The target is bacterial phosphoribosyl-AMP cyclohydrolase, an enzyme of histidine biosynthesis. Its site is a stretch of largely nonpolar strands bordered by loops rich in charged and polar residues.

Target sequence: MSDPLLDAADFTDDGLIPAIVQDAETDQVLMMAYMTAETLQETLDTGRMVYWSRSRQERWVKGQTSGHTQTVEEARLDCDGDTLLFRVHQEGGACHTGFRSCFHRRAADDGWTTDGEKVFDPDAVYE

Starting design, a helical minibinder of 65 residues: MSEMEELLASIDPDNVTEEDFDKMMRALNKAAREEGDLGAIIKAQKKYNKPMEKIMDLWADMAAS

Backbone model:
Amino acid sequence: MSDPLLDAADFTDDGLIPAIVQDAETDQVLMMAYMTAETLQETLDTGRMVYWSRSRQERWVKGQTSGHTQTVEEARLDCDGDTLLFRVHQEGGACHTGFRSCFHRRAADDGWTTDGEKVFDPDAVYE
Amino acid sequence: MSEMEELLASIDPDNVTEEDFDKMMRALNKAAREEGDLGAIIKAQKKYNKPMEKIMDLWADMAAS
């Protein structure tokens, strides 16, 4: 049985589609990353976000090592079918600094400040 | 031209700096919070594909680690 979302997605000549990933609770954009038809299918089958890394040329499961998984609550395509939107429930941080979003730094008058919710201490992960 | 489009137009895709990346992150969240619609992000990504591709590679590397 084919998945309607997979059938409708318009992948590039390189077999990629960009995905915008949004926190279902806060509406914050957590990240954007590429997916392939295979990682999209795995995501839909398992309910956990699976991405494609162009730099590493490999699939990766968000949170497989850290436990900071992204569980899919909603998946949509834009009207042209060439961009995916996922709304996810995220356990922990989106990036290695421990914040919920990789979008947590901003410029201030005297340098850079951090805004956003810190959801774990990376130093405390190891016991 | 939107703030995000102006930023993307200024970025050298062969030399994306940390400052460029941080500015892009702020512009993305501002668009999502203020407009409630990710259409501006999608439009900018299609129009400025090379710098956006590089930024997305950096995102994936940060998120994967």

Every structure and binding effect described here comes from a predictive model, not a laboratory measurement. Each step mutates the baseline, meaning the best design so far, and only an improvement is carried forward.

The first step makes Asp61Glu in the binder's helix 4. Per the model, binding moves neither up nor down appreciably. Asp61 hydrogen-bonds to target Ser55, whereas the longer glutamate only grazes it, which suggests that this bond contributes little.

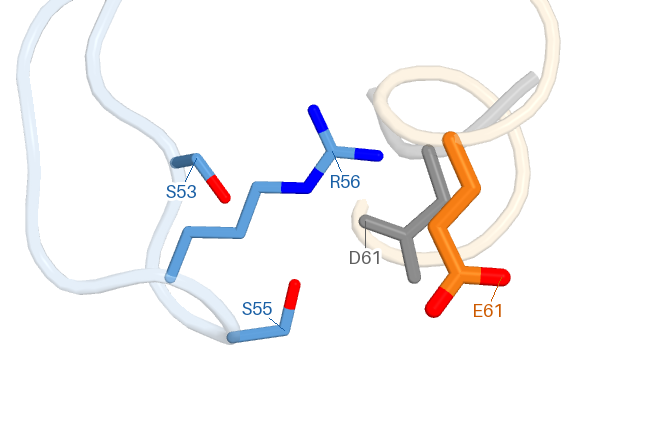
Asp61Glu near target Ser53, Ser55 and Arg56, with the old side chain gray, the new one orange and target residues blue. Only one of the repeated predictions is pictured each time, with dashes for its possible hydrogen bonds; some don't hold up in repeat predictions, and the text doesn't count them.

With Arg26Met and Glu53Asp included, the binder is expected to underperform the baseline. Arg26, in helix 2, rests against target Arg106 and Ala107, while Glu53, in helix 4, forms a salt bridge with target Arg54. A shorter acid may reach that arginine less easily, but the variant has no reliable placement, and either mutation could be responsible.

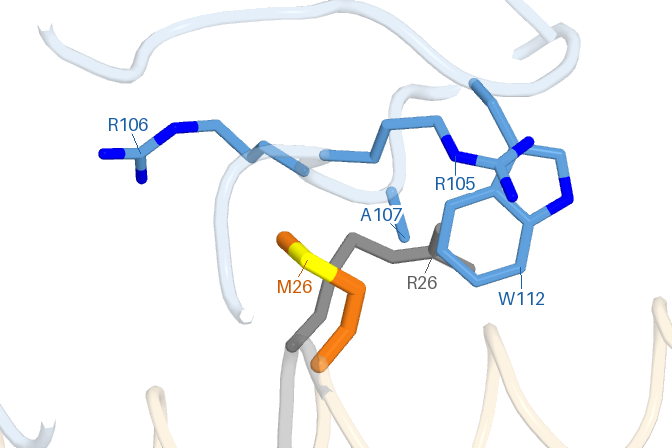
Arg26Met beside target Arg106, Ala107 and Trp112.

In silico, the Leu28Ala and Asp57Asn variant's affinity declines sharply. In the baseline, Leu28 of helix 2 nestles against target Met32 and Phe103, and Asp57 of helix 4 pairs with target Arg54. One mutation removes nonpolar bulk and the other a charge. Both could hurt, and the model finds no convincing complex.

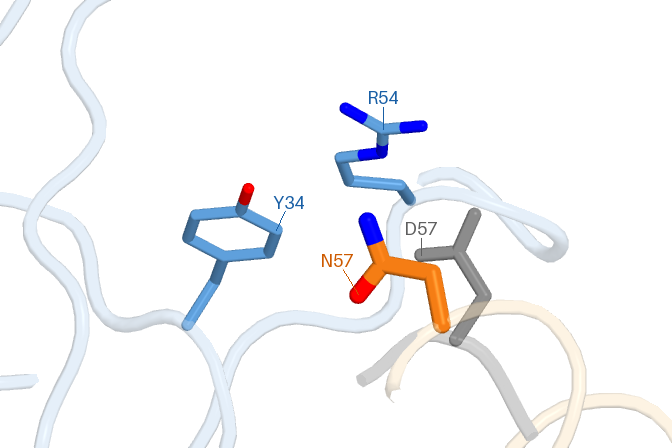
Asp57Asn, overlaid on the earlier design's pose, with target Tyr34 and Arg54.

Next come Leu38Gln and Ala63Lys, and their predicted consequence for complex formation is a large loss. Leu38, in helix 3, touches target Ile20, and Ala63, in helix 4, touches target Met31 and Trp60. Polar replacements may suit these greasy neighbours poorly, though the variant's position is too uncertain to tell.

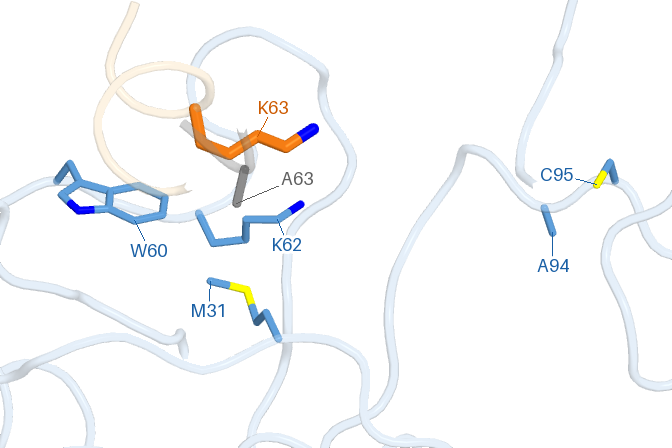
Ala63Lys among target Met31, Trp60 and Lys62.

Where Leu28Lys is made alone, computed affinity falls steeply, and no dependable binding geometry emerges. The likely cause is the loss of leucine's close hydrophobic fit against target Met32 and Phe103. A lysine buried there would also have to shed water from its charged tip.

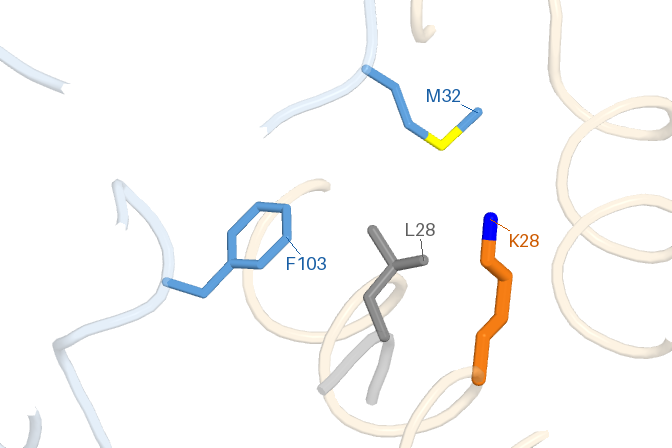
Leu28Lys, superimposed on the earlier design's pose, with target Met32 and Phe103.

Per the model, binding after Ala63Tyr stays about level with the baseline. The tyrosine keeps alanine's contacts with target Met31 and Trp60, reaches target Lys62, Cys95 and Cys102, and hydrogen-bonds to the backbone of target Ala94. There is room for a ring here, but extra contacts need not mean a better design.

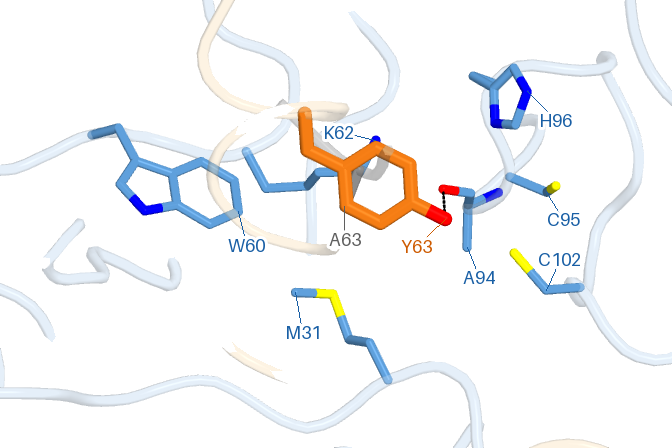
Ala63Tyr with target Met31, Trp60, Lys62, Ala94, Cys95 and Cys102.

Carrying Gln45Tyr and Met56Val, the binder is expected to track the baseline closely. In helix 3, Tyr45 retains glutamine's contact with target Pro18 and adds packing and a hydrogen bond with target Tyr34. In helix 4, the shorter Val56 lets go of Pro18 but still meets target Met32, Ala33 and Tyr34. The effects may cancel, or both may be small.

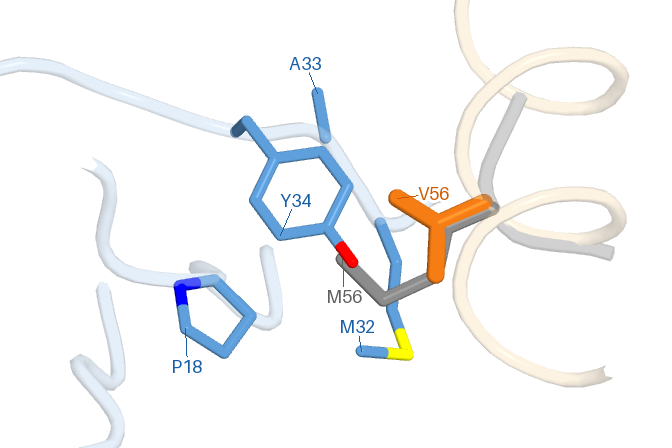
Met56Val against target Pro18, Met32, Ala33 and Tyr34.

In silico, the Leu38Pro and Trp59Met variant's affinity is on par with the baseline. Pro38 holds leucine's contact with target Ile20 and adds target Leu85. In helix 4, Trp59 lies against target Met32 and Phe103, whereas Met59 lies against Met31 and Met32. Both positions keep nonpolar partners, which may explain the tolerance.

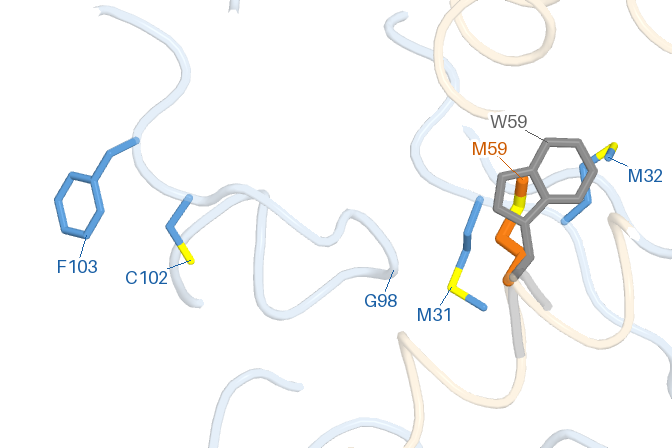
Trp59Met near target Met31, Met32, Cys102 and Phe103.

For Gln45Phe with Glu53Pro, the modelled consequence is a large loss of binding, with no trustworthy complex to inspect. The baseline's Gln45 touches target Pro18, and its Glu53 pairs with target Arg54. Proline removes that charge and can distort a helix, making it a plausible culprit, although this step does not isolate it.

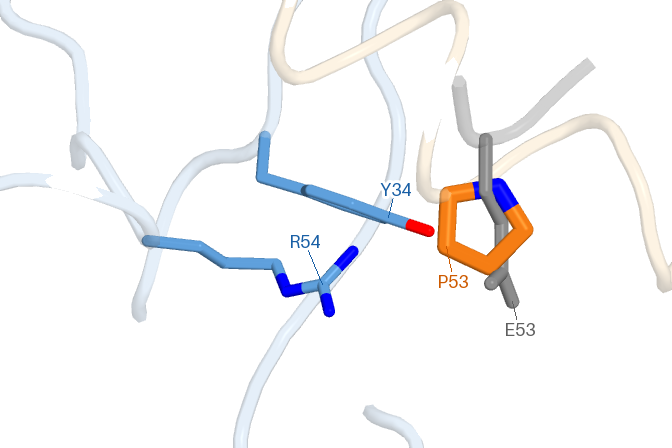
Glu53Pro beside target Tyr34 and Arg54.

Where Gln45Met is made, predicted affinity is essentially preserved. Methionine leans on target Pro18 just as glutamine does, so the polar amide seems dispensable. The starting design remains the baseline.

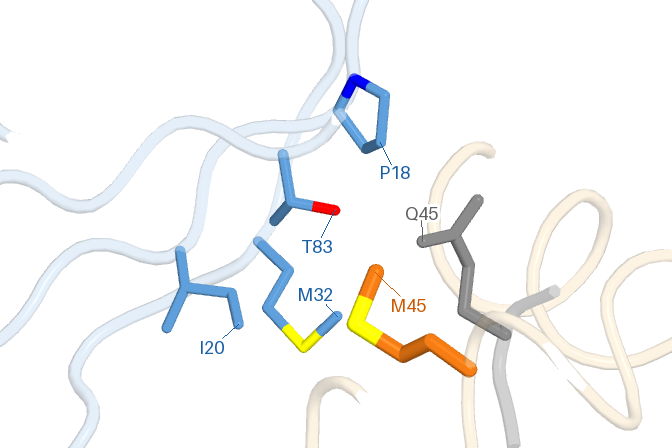
Gln45Met with target Pro18, Ile20, Met32 and Thr83.

Per the model, binding after Arg33Val and Trp59Met moves upward, and both enter the baseline. Arg33, in helix 2, has no lasting partner on the target, but valine settles against target Gln28. Met59 keeps tryptophan's contacts with target Met32 and Phe103 while adding Met31 and Cys102. Nearby, binder Met62 gains contact with target Cys95 and a hydrogen bond between its backbone and that of target His96. Neither mutation is tested alone, so the credit belongs to the pair.

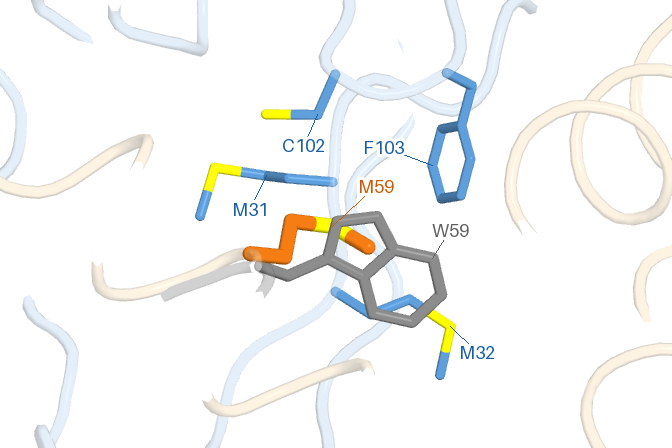
Trp59Met among target Met31, Met32, Cys102 and Phe103.

With Ser65Tyr included, the binder is expected to underperform this new baseline. Ser65, the binder's last residue, hydrogen-bonds to target Tyr126 and, through its backbone, to target Thr65 and Ser66. Tyrosine keeps the link to Ser66 but trades the others for a backbone bond to target Gly63 and packing against target Arg56 and Trp60, apparently a poor exchange.

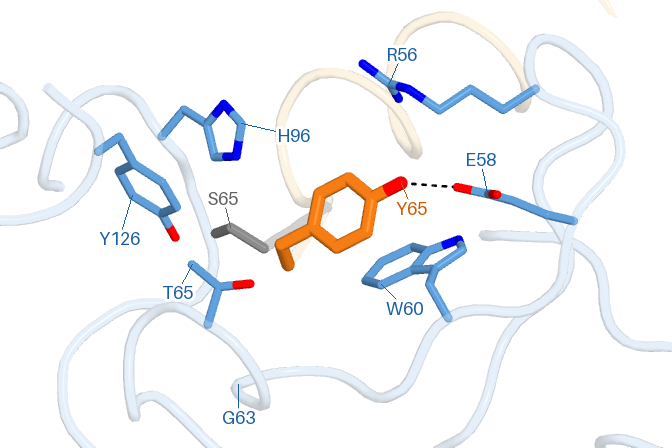
Ser65Tyr with target Arg56, Trp60, Gly63, Thr65 and Tyr126.

In silico, the Ile41Leu and Met52Leu variant's affinity drops far below the baseline. Position 41, in helix 3, leaves target Ile20 and Met32 for Val29. Position 52, in helix 4, also loses Met32 and finds no stable substitute. Both side chains remain hydrophobic, so shape and reach probably matter around this target methionine.

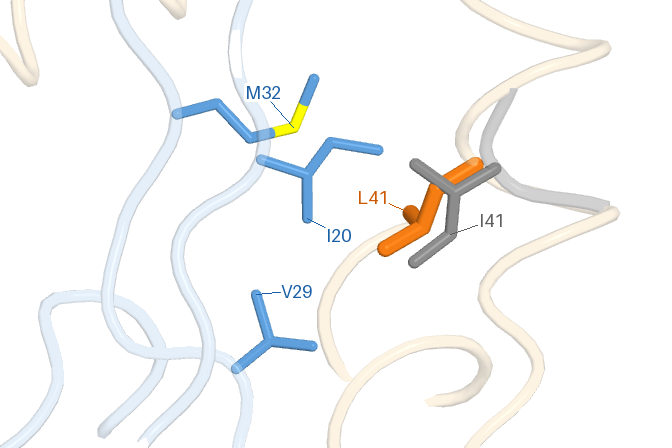
Ile41Leu near target Ile20, Val29 and Met32.

The next step is Met56Phe, and its predicted consequence for binding is a loss. The ring meets the same target residues as methionine, namely Pro18, Met32, Ala33 and Tyr34, but binder Ile41 loses touch with Met32. A rigid, bulkier side chain may disturb the packing next door.

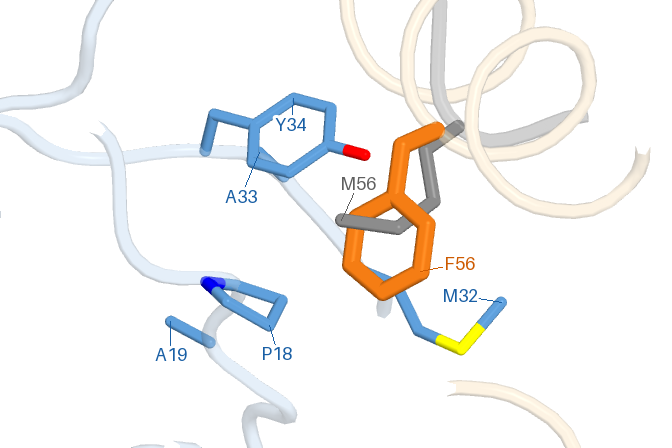
Met56Phe against target Pro18, Met32, Ala33 and Tyr34.

Where Leu28Met and Lys46Ile are made, computed affinity plunges, and the binder cannot be placed with confidence. In the baseline, Leu28 touches target Phe103, while Lys46, in helix 3, forms salt bridges with target Asp78, Asp80 and Asp82. Isoleucine cannot balance that acidic loop, though the altered shape at position 28 may share the blame.

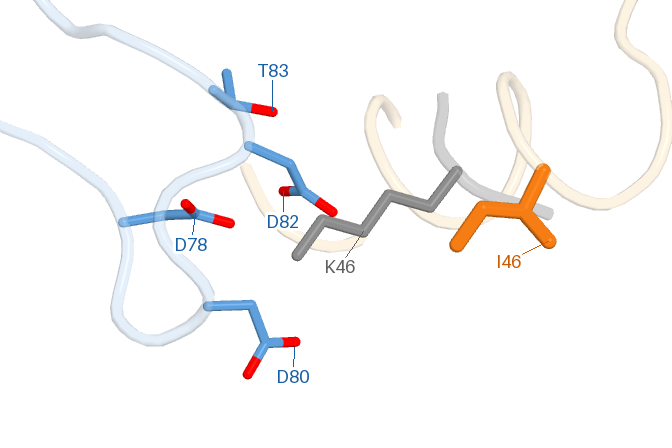
Lys46Ile facing target Asp78, Asp80, Asp82 and Thr83.

Per the model, binding after Gln45Ala and Ala63Asp moves downward. Ala45 no longer reaches target Pro18, and Asp63 leaves target Met31 for Trp60, Thr97 and a salt bridge with Lys62. The binder also shifts, drawing its Leu28 and Asn29 away from target Phe103. The new charge pair seems not to repay the other changes.

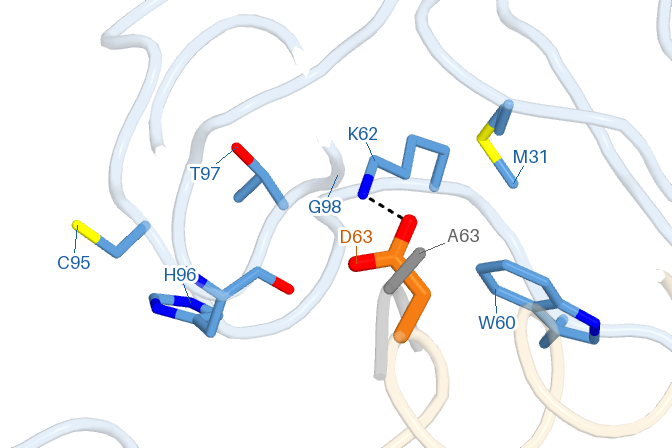
Ala63Asp with target Met31, Trp60, Lys62 and Thr97.

Carrying Leu28Arg and Val33Glu, the binder is expected to fall far short of the baseline. Charges replace nonpolar side chains that touch target Phe103 and Gln28, respectively. No clear bound arrangement is found. The result echoes Leu28Lys, although the glutamate may contribute too.

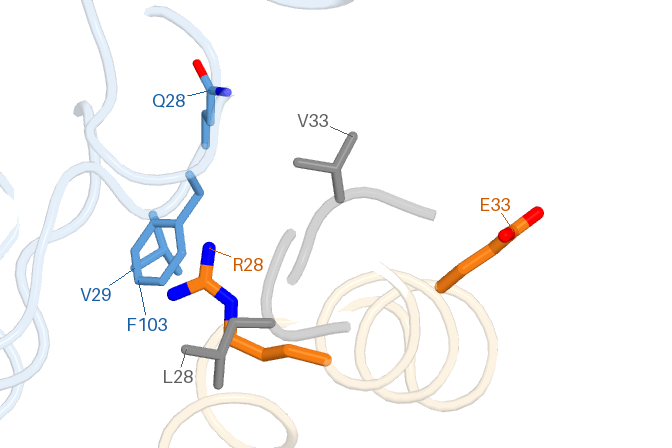
Leu28Arg and Val33Glu, overlaid on the earlier design's pose, with target Gln28, Val29 and Phe103.

In silico, the Met59Phe variant's affinity declines relative to the baseline. Phenylalanine keeps target Met32, Cys102 and Phe103 but misses Met31, as tryptophan does, and binder Met25 parts from Phe103. A flexible methionine may follow this surface better than a flat ring.

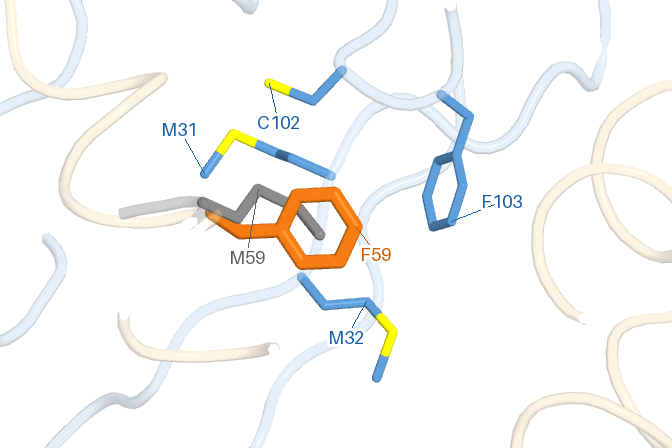
Met59Phe beside target Met31, Met32, Cys102 and Phe103.

For Phe21Val, in helix 2, the predicted consequence is a large gain in binding, and the mutation joins the baseline. Neither side chain makes lasting contact with the target, yet the binder repositions. Its Met25, Leu28 and Asn29 leave target Phe103 and gain target Leu30, Val29 and Gln28, respectively. The effect appears indirect: a smaller residue may change how the helices sit together, though the contacts do not establish this.

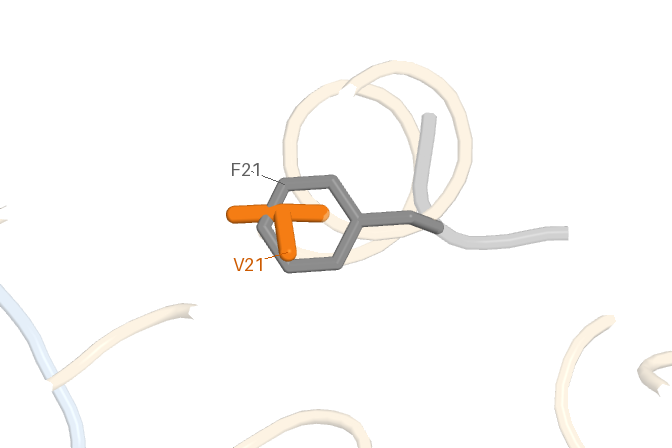
Phe21Val, with no target residue close enough to be drawn.

The best design overall carries Phe21Val, Arg33Val and Trp59Met. It is predicted to bind far better than the start, with a confidently modelled interface.

Final sequence: MSEMEELLASIDPDNVTEEDVDKMMRALNKAAVEEGDLGAIIKAQKKYNKPMEKIMDLMADMAAS

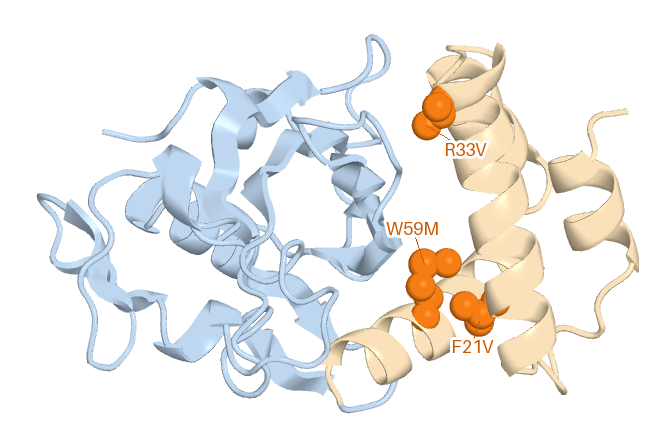
The whole final complex, with the target pale blue, the binder pale orange and side chains that differ from the start as orange spheres.

For this target, the predictions favor a closely fitted hydrophobic centre. Binder Leu28, Ile41, Met52, Met56 and Met59 gather around target Met32, with methionine preferred over phenylalanine at 56 and 59. Along helix 2, binder Met25, Asn29 and Val33 follow the target from Asp27 to Leu30, an arrangement that comes with the small Val21 away from the interface. At the edges, the favored design keeps complementary charges: binder Lys46 faces target Asp78, Asp80 and Asp82, while binder Glu53 and Asp57 face target Arg54. These charges are only ever mutated alongside other residues, so their individual worth is inferred.

Binder positions 45, 61 and 63 accept methionine, glutamate and tyrosine, respectively, without predicted benefit. The predictions argue against a charge at 28 or a tyrosine at 65. With less certainty, because the evidence comes from pairs, they also disfavor a charge at 63, leucines at both 41 and 52, and any loss of the salt bridges at the edges.